# Shaping a nanobody against a bacterial DUF433 protein

The target is a bacterial DUF433 domain-containing protein. Its site combines loop residues near the N terminus with a helical surface where acidic side chains lie among alanines and leucines.

Target sequence: MKVRKRTELGQYIVADPDICHGQLTFKGTRIMVKSVLYYVAKDKDWDWIAQEYDGSVKREAIAEAVALANDALLEKMGEQRRAA

Starting nanobody: QVQLQESGGGLVQPGGSLRLSCAASGSGIGRPLLGWYRQAPGKQREPVAISYRGGIKSYAEPVKGRFTISRDNAQNKVYLQMNSLKPEDTAVYYCWLYRFSRAEASWGQGTQVTVSS

The two are predicted to dock like this:
């Protein structure tokens, strides 16, 4: 994915070409969404995740990250069905 | 390309209601993320409400409990019901569309909402 300009994807998540090569990060930080999703997948408590980043990633931001991951998956599956 | 067409803005008294509508059209649009942003004079554009295709919705804190986003996936329309409007809700409201396959957002031209006595 090539991000040419800063693009917000919700209340908390942004793709900024000047931050982490345009990977999804939480606004105002360099914390990548994929790192937080890794902790979610490892069954870490969401309050623990927030404390790990000194409160920079709220529970609502984690929920947004999960929602975006689900939407990206659904869009990919929809593209495959349309192309078939 | 994608085109976004907004309607429903206007002048309303404090405590009033408005319903904004946005129709998205174009080839290859799919089932994108749809939402609303607003920009008040002298401020940066900010997200207001976003409808994720999985059914989850998010709202900016100042509008929670007063605004409701809904979408019609068959027609690629998104709506914003705005109740209990306050003068601080005065802004240009923009329809917003995002497609992961293009990694970019599309914007409408905006519709003015003015809340004034």
């Amino acid at each position: 994915m090539k991000v040419r300009k800063r693009t917000e994807l919700g209340q908390y998540i942004v793709a900024d070409p000047d931050i982490c090569h345009g990977q999804l990060t939480f606004k105002g930080t360099r914390i990548m969404v994929k790192s937080v999703l890794y902790y979610v997948a490892k069954d870490k408590d969401w309050d623990w995740i927030a404390q790990e980043y000194d409160g920079s990633v709220k529970r609502e931001a984690i929920a947004e990250a999960v929602a975006l991951a689900n939407d990206a998956l659904l869009e990919k599956m929809g593209e495959q069905r349309r192309a078939a | 390309q994608v085109q976004l067409q907004e309607s429903g803005g206007g002048l309303v008294q404090p405590g009033g209601s408005l319903r904004l509508s946005c129709a998205a059209s174009g080839s290859g649009i799919g089932r994108p993320l749809l939402g609303w942003y607003r920009q008040a004079p002298g401020k940066q554009r900010e997200p207001v409400a976003i409808s994720y295709r999985g059914g989850i919705k998010s709202y900016a804190e100042p509008v929670k409990g007063r605004f409701t986003i809904s979408r019609d996936n068959a027609q690629n329309k998104v709506y914003l019901q705005m109740n209990s409007l306050k003068p601080e809700d005065t802004a240009v409201y923009y329809c917003w569309l995002y497609r992961f396959s293009r990694a970019e957002a599309s914007w409408g031209q905006g519709t003015q909402v003015t809340v004034s006595s």

All structures and binding effects described here are computed, and none is measured. Numbering runs sequentially along each chain rather than by an antibody scheme.

Initially, the nanobody's CDR2 and F100 face the helical surface around target A67, L68 and D71, while its Y37, P47, I50, W96 and Y98 meet the target loop from T7 to Q11. Every change is made to the template, the best nanobody so far.

## Contacts with the loop and the helix

The first variant combines L33N in CDR1 with W96Y in CDR3. The original leucine rests against target D71, and the tryptophan against target L9. Once these changes are introduced, the nanobody becomes a weaker binder in prediction, and the template stays. No reliable pose emerges, though lost hydrophobic surface at either position is a plausible cause.

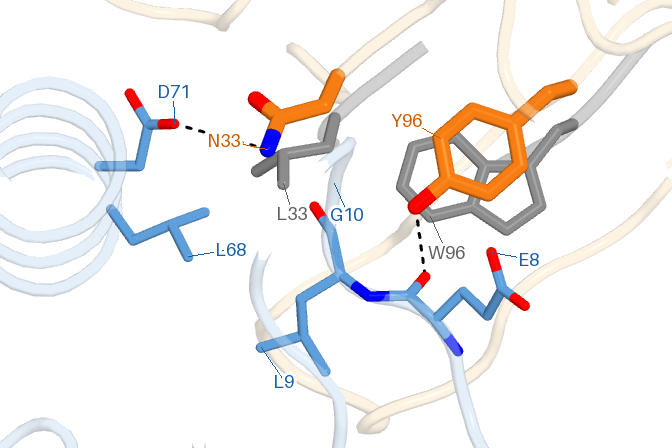
W96Y and L33N near target E8, L9, G10, L68 and D71, with old side chains gray, new ones orange and target residues blue. Only one of the repeated predictions is pictured each time, with dashes for its possible hydrogen bonds; only those that persist from model to model count as bonds in the text.

L33G, A103G and A105V replace residues that contact target D71, M1 and, faintly, T7, respectively. Scoring suggests essentially unchanged binding, so the template is kept. G33 has no stable contact and G103 only grazes the target, but V105 settles against target T7 and binder Y37 and W96 gain hydrogen bonds to the loop backbone. Gains may offset losses.

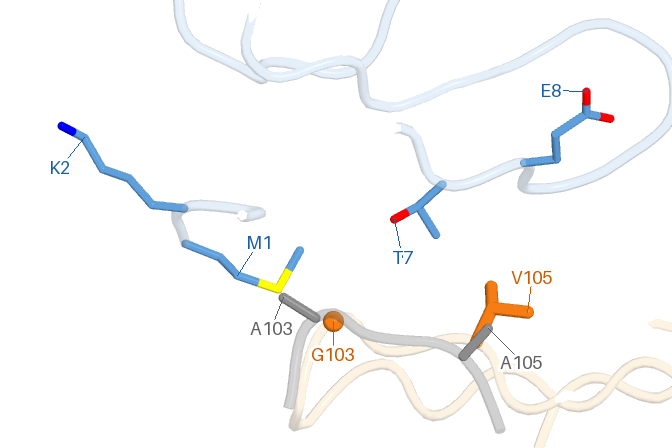
A103G and A105V beside target M1, K2, T7 and E8.

Y52K, S58H and A103V come next. Binder Y52 hydrogen-bonds to target E64 and covers A67, L68 and D71; S58 skims target Q11 and E64, and A103 meets target M1. The changes may render the nanobody less potent at binding, and they are dropped. The complex cannot be modelled with confidence. Lysine complements the helix's charge but may replace a broad ring poorly, although its effect is not isolated.

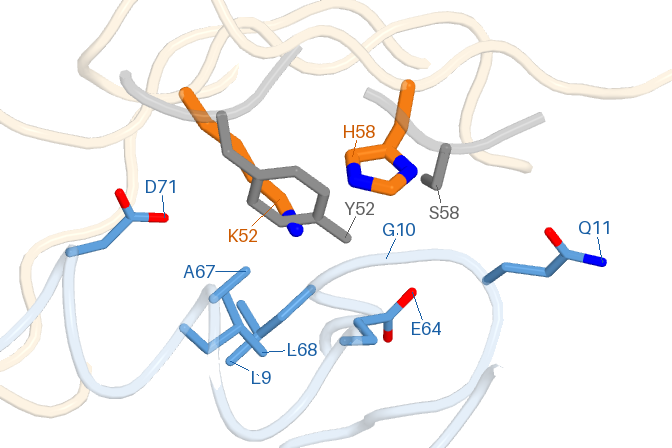
Y52K and S58H with target Q11, E64, A67, L68 and D71.

## The helical face

I56L alters a CDR2 residue lying against target A67. The predicted effect on affinity is beneficial, and this variant becomes the template. Leucine keeps that contact and adds target A63. Branching farther from the backbone probably lets it cover both small, nonpolar side chains.

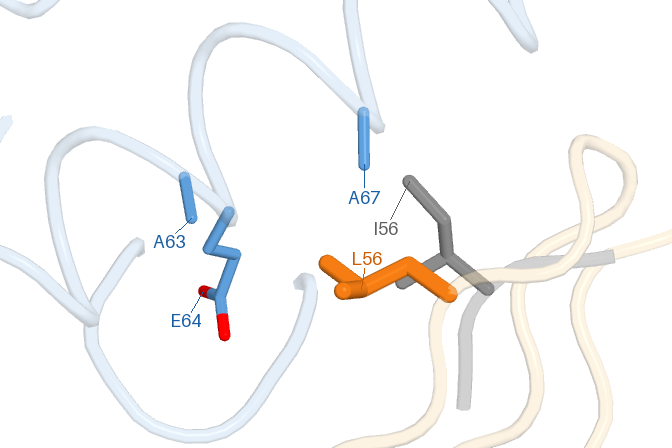
I56L beside target A63, E64 and A67.

L33P and G54S both concern target D71, which touches the leucine and hydrogen-bonds to the glycine backbone. With both introduced, the nanobody is predicted to bind more tightly, and they are carried forward. S54 preserves the backbone bond, while P33 only brushes target L68 and D71. Target E75 trades bonds to the backbone of binder F100 and S101 for one to the R31 backbone and a salt bridge with R53. Proline may reshape CDR1, but either change could be responsible.

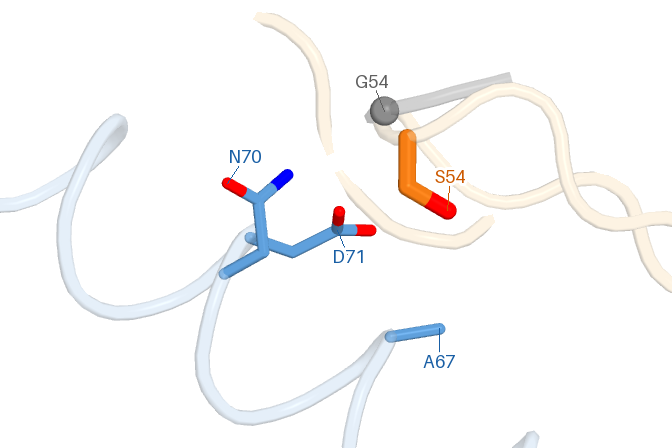
G54S beside target A67, N70 and D71.

F100Y adds a hydroxyl to the CDR3 ring seated among target L68, D71, A72 and E75. Scoring suggests far poorer binding, so phenylalanine stays. There is no dependable pose to inspect, but this lone change implies a snug site with no room or bonding partner for the hydroxyl.

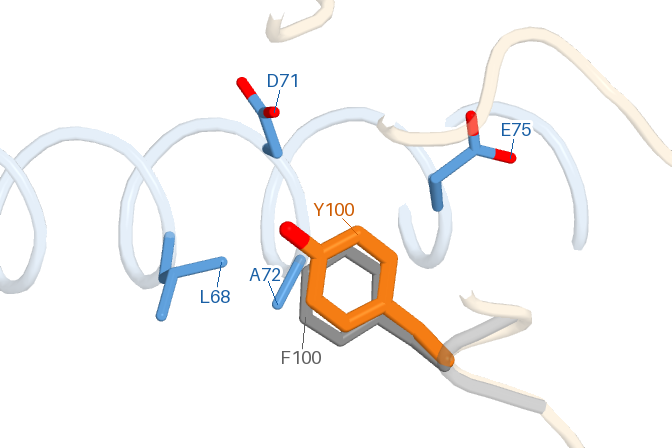
F100Y among target L68, D71, A72 and E75.

## Aromatic contacts and their neighbors

G28S, Y98W and A105P are tried together. Binder Y98 lies on target T7 and L9, while G28 grazes target E75 and R82, and A105 grazes target T7 and E8. The combination may make binding less potent and is set aside. W98 reaches target M1, L9 and L68, P105 takes over T7, and S28 stays peripheral. Target E75 loses its bonds to binder R31 and R53, perhaps because an altered CDR3 shifts the fit.

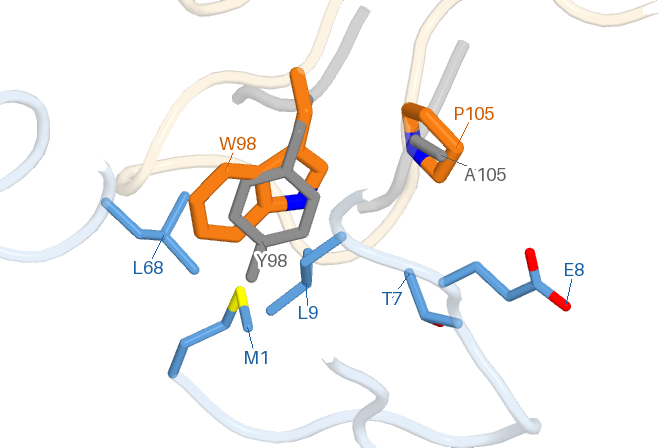
Y98W and A105P with target M1, T7, E8, L9 and L68.

Y98F removes the hydroxyl from the same ring over target T7 and L9. No appreciable effect on affinity is expected, and the template stands. Phenylalanine keeps both contacts and adds target M1, while binder W96 loses its hydrogen bond to the target E8 backbone. The hydroxyl appears dispensable.

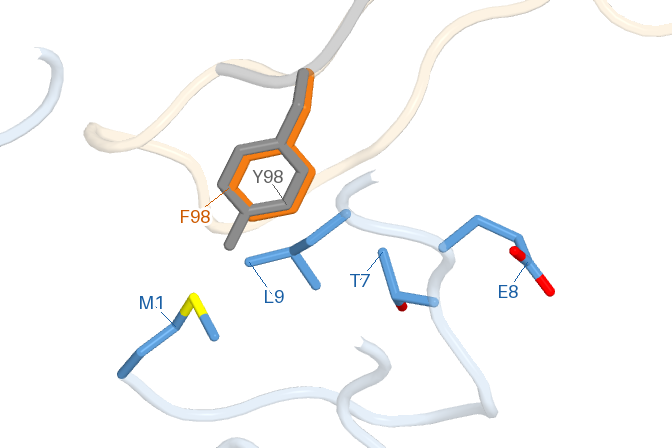
Y98F beside target M1, T7, E8 and L9.

Y52I and R53L change adjacent CDR2 residues. The tyrosine contacts target E64, A67 and L68, and the arginine engages target D71, L74 and E75. Once both are replaced, the nanobody becomes a much weaker binder by computation, and neither change is kept. No convincing pose is found. As with Y52K, losing the ring is a likely contributor, though R53L may also matter.

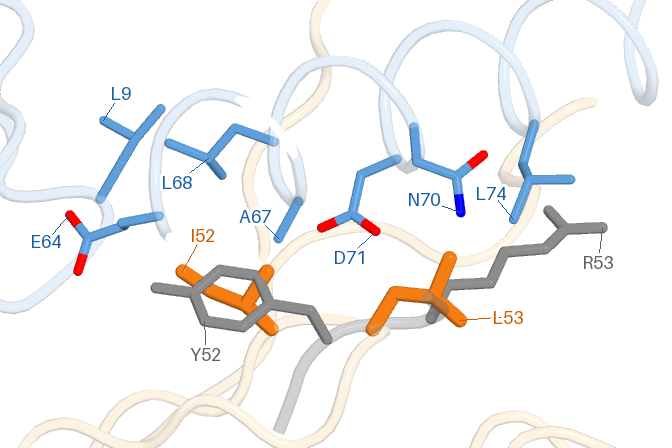
Y52I and R53L with target E64, A67, L68, D71 and L74.

G28H and W96I pair a peripheral position with the tryptophan that covers target E8 and L9 and bonds to the E8 backbone. Scoring points to much poorer binding, leaving the template as it is. The variant has no trustworthy pose. Both replacements of W96 accompany losses, suggesting that the loop suits a large indole, although neither is tested alone.

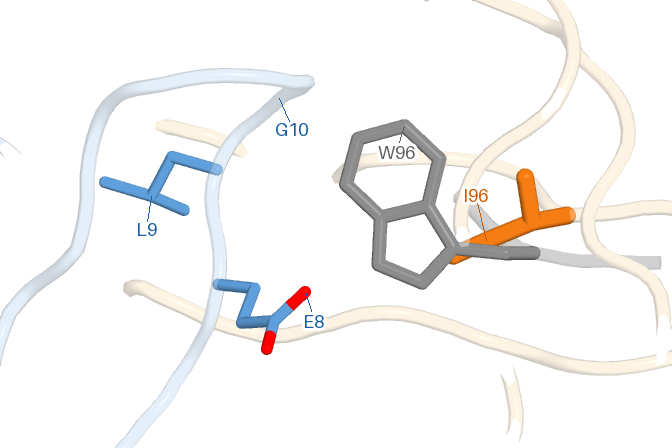
W96I beside target E8, L9 and G10.

R53S and Y59W now accompany Y98F. Binder R53 contacts target D71 and L74 and pairs with E75, Y59 skims target Q11, and Y98 covers target T7 and L9. Together the changes may render the nanobody more potent at binding, and all three enter the template. S53 retains the backbone bond to target D71, W59 remains marginal, and F98 adds target M1. Binder P33 and Y52 also close against D71. Since Y98F alone is about neutral, the gain probably involves the other changes, and the salt bridge seems unnecessary.

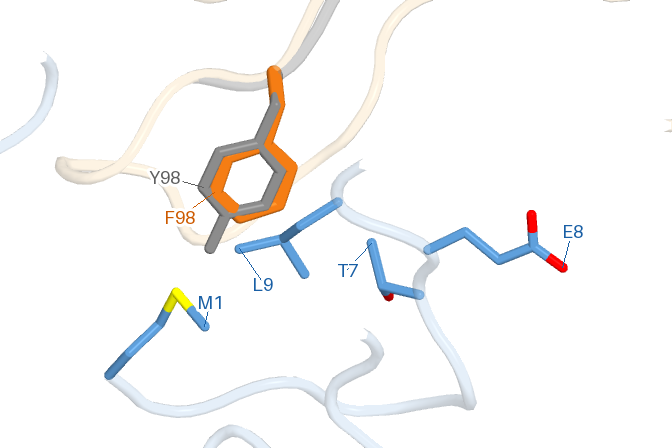
Y98F with target M1, T7, E8 and L9.

## Around target D71 and E64

P33I and F98Y replace the proline against target D71 and the ring on target M1, T7 and L9. The expected effect on affinity is detrimental, so both are discarded. I33 makes only glancing contact, Y98 lacks the M1 contact, and target E75 loses bonds to the binder's CDR3 backbone. The earlier near equivalence of the two rings makes isoleucine the likelier cause.

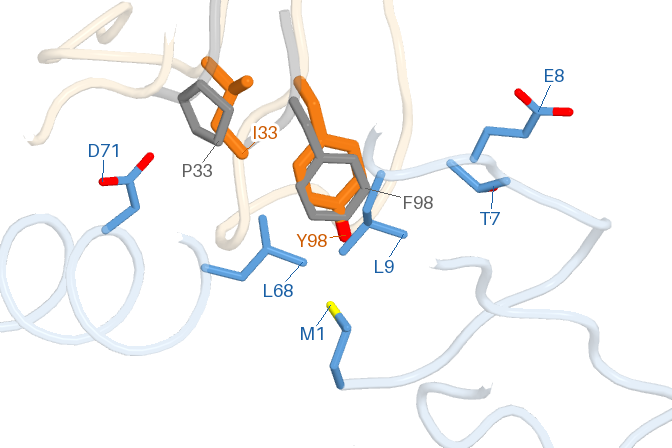
F98Y and P33I with target M1, T7, L9, L68 and D71.

I50L, S53N and S58T all lie in CDR2. Binder I50 rests on target G10, the S53 backbone bonds to target D71, and S58 brushes target Q11 and E64. With these introduced, modelled binding is neither clearly tighter nor weaker, and the template is retained. L50 adds target Q11, while N53 and T58 behave like their predecessors, as seems reasonable for conservative changes.

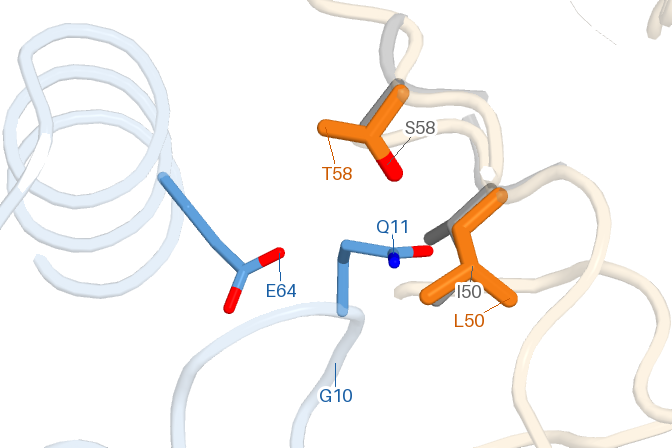
I50L and S58T beside target G10, Q11 and E64.

G28S and P33V alter a faint contact with target R82 and a firmer one with target D71. Scoring suggests poorer binding, and the pair is dropped. S28 has no lasting contact, V33 only skims target L9, L68 and D71, and binder Y52 loses its packing against D71. Valine and isoleucine both branch next to the backbone, which may suit position 33 less well than proline's ring.

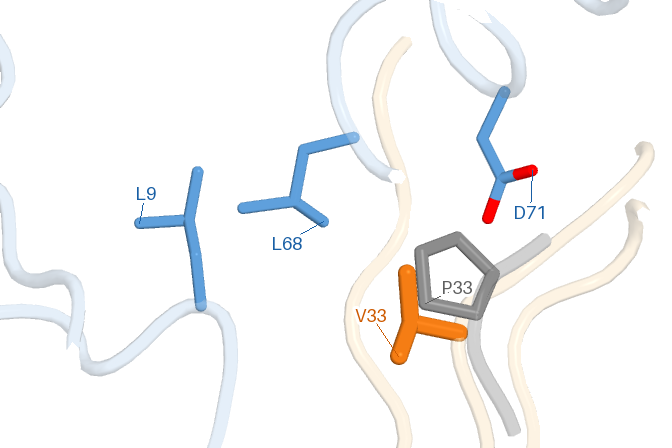
P33V near target L9, L68 and D71.

I50V and S53P affect the contact with target G10 and the backbone bond to target D71. They may leave the nanobody far less potent at binding and are not adopted. No pose is reliable. Proline lacks an amide hydrogen and restricts the backbone, so it could break the bond that arginine, serine and asparagine all preserve. The shorter valine may contribute too.

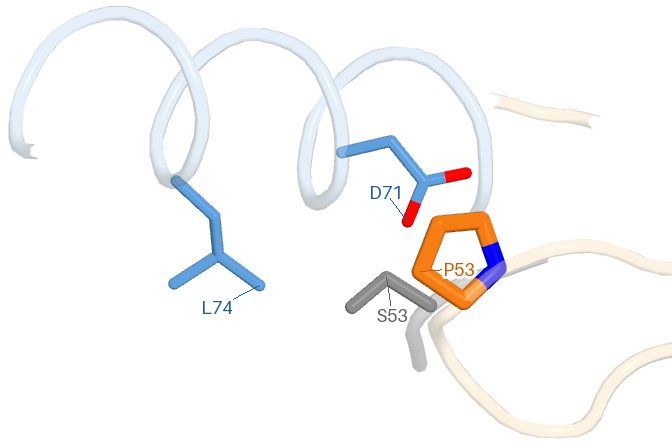
S53P beside target D71 and L74.

R31G and Y52F remove an arginine that grazes target D71 and the hydroxyl of the tyrosine that bonds to target E64. The computed effect on affinity is beneficial, and both join the template. G31 makes no steady contact, while F52 still covers target E64, A67, L68 and D71. Binder S58 now hydrogen-bonds to target E64, S53 gains another bond to target D71, and A103 reaches target V3. The ring apparently matters more than its hydroxyl, though neither change can be credited alone.

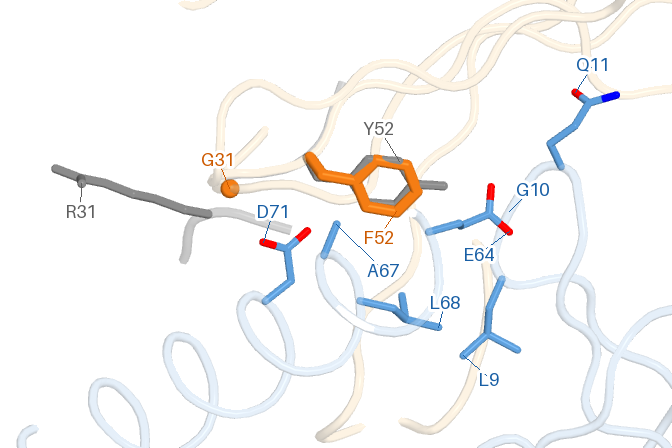
Y52F and R31G with target Q11, E64, A67, L68 and D71.

## The whole interface

This last variant is the best overall and is predicted to bind far better than the starting nanobody. It carries R31G, L33P, Y52F, R53S, G54S, I56L, Y59W and Y98F.

Final sequence: QVQLQESGGGLVQPGGSLRLSCAASGSGIGGPPLGWYRQAPGKQREPVAISFSSGLKSWAEPVKGRFTISRDNAQNKVYLQMNSLKPEDTAVYYCWLFRFSRAEASWGQGTQVTVSS

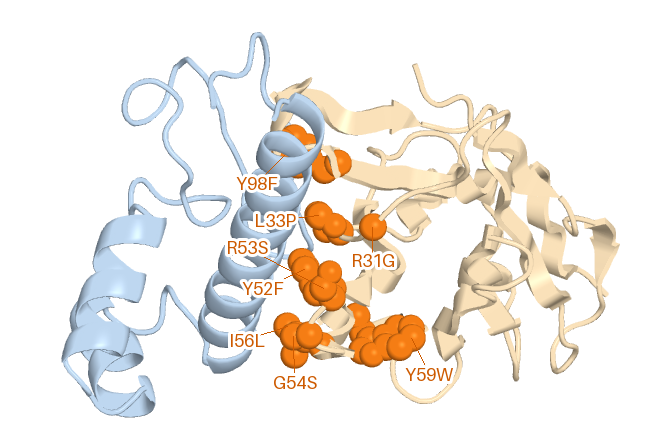
The final complex, with the target pale blue, the nanobody pale orange and side chains that differ from the start as orange spheres.

Despite the helix's acidity, the predictions favor covering it with nonpolar binder side chains: phenylalanine at 52 and 100, leucine at 56 and proline at 33. Small polar residues serve its carboxylates, with binder S53, S58 and S101 bonding to target D71, E64 and E75, respectively. Against the target loop, the favored binder keeps W96 and either phenylalanine or tyrosine at 98, supported by Y37, P47 and I50.

The clearest feature to avoid is a hydroxyl on the ring at 100. With less certainty, because the changes come in combinations, the predictions also disfavor a nonaromatic residue at 52, a smaller side chain at 96, tryptophan at 98, valine or isoleucine at 33, and proline at 53.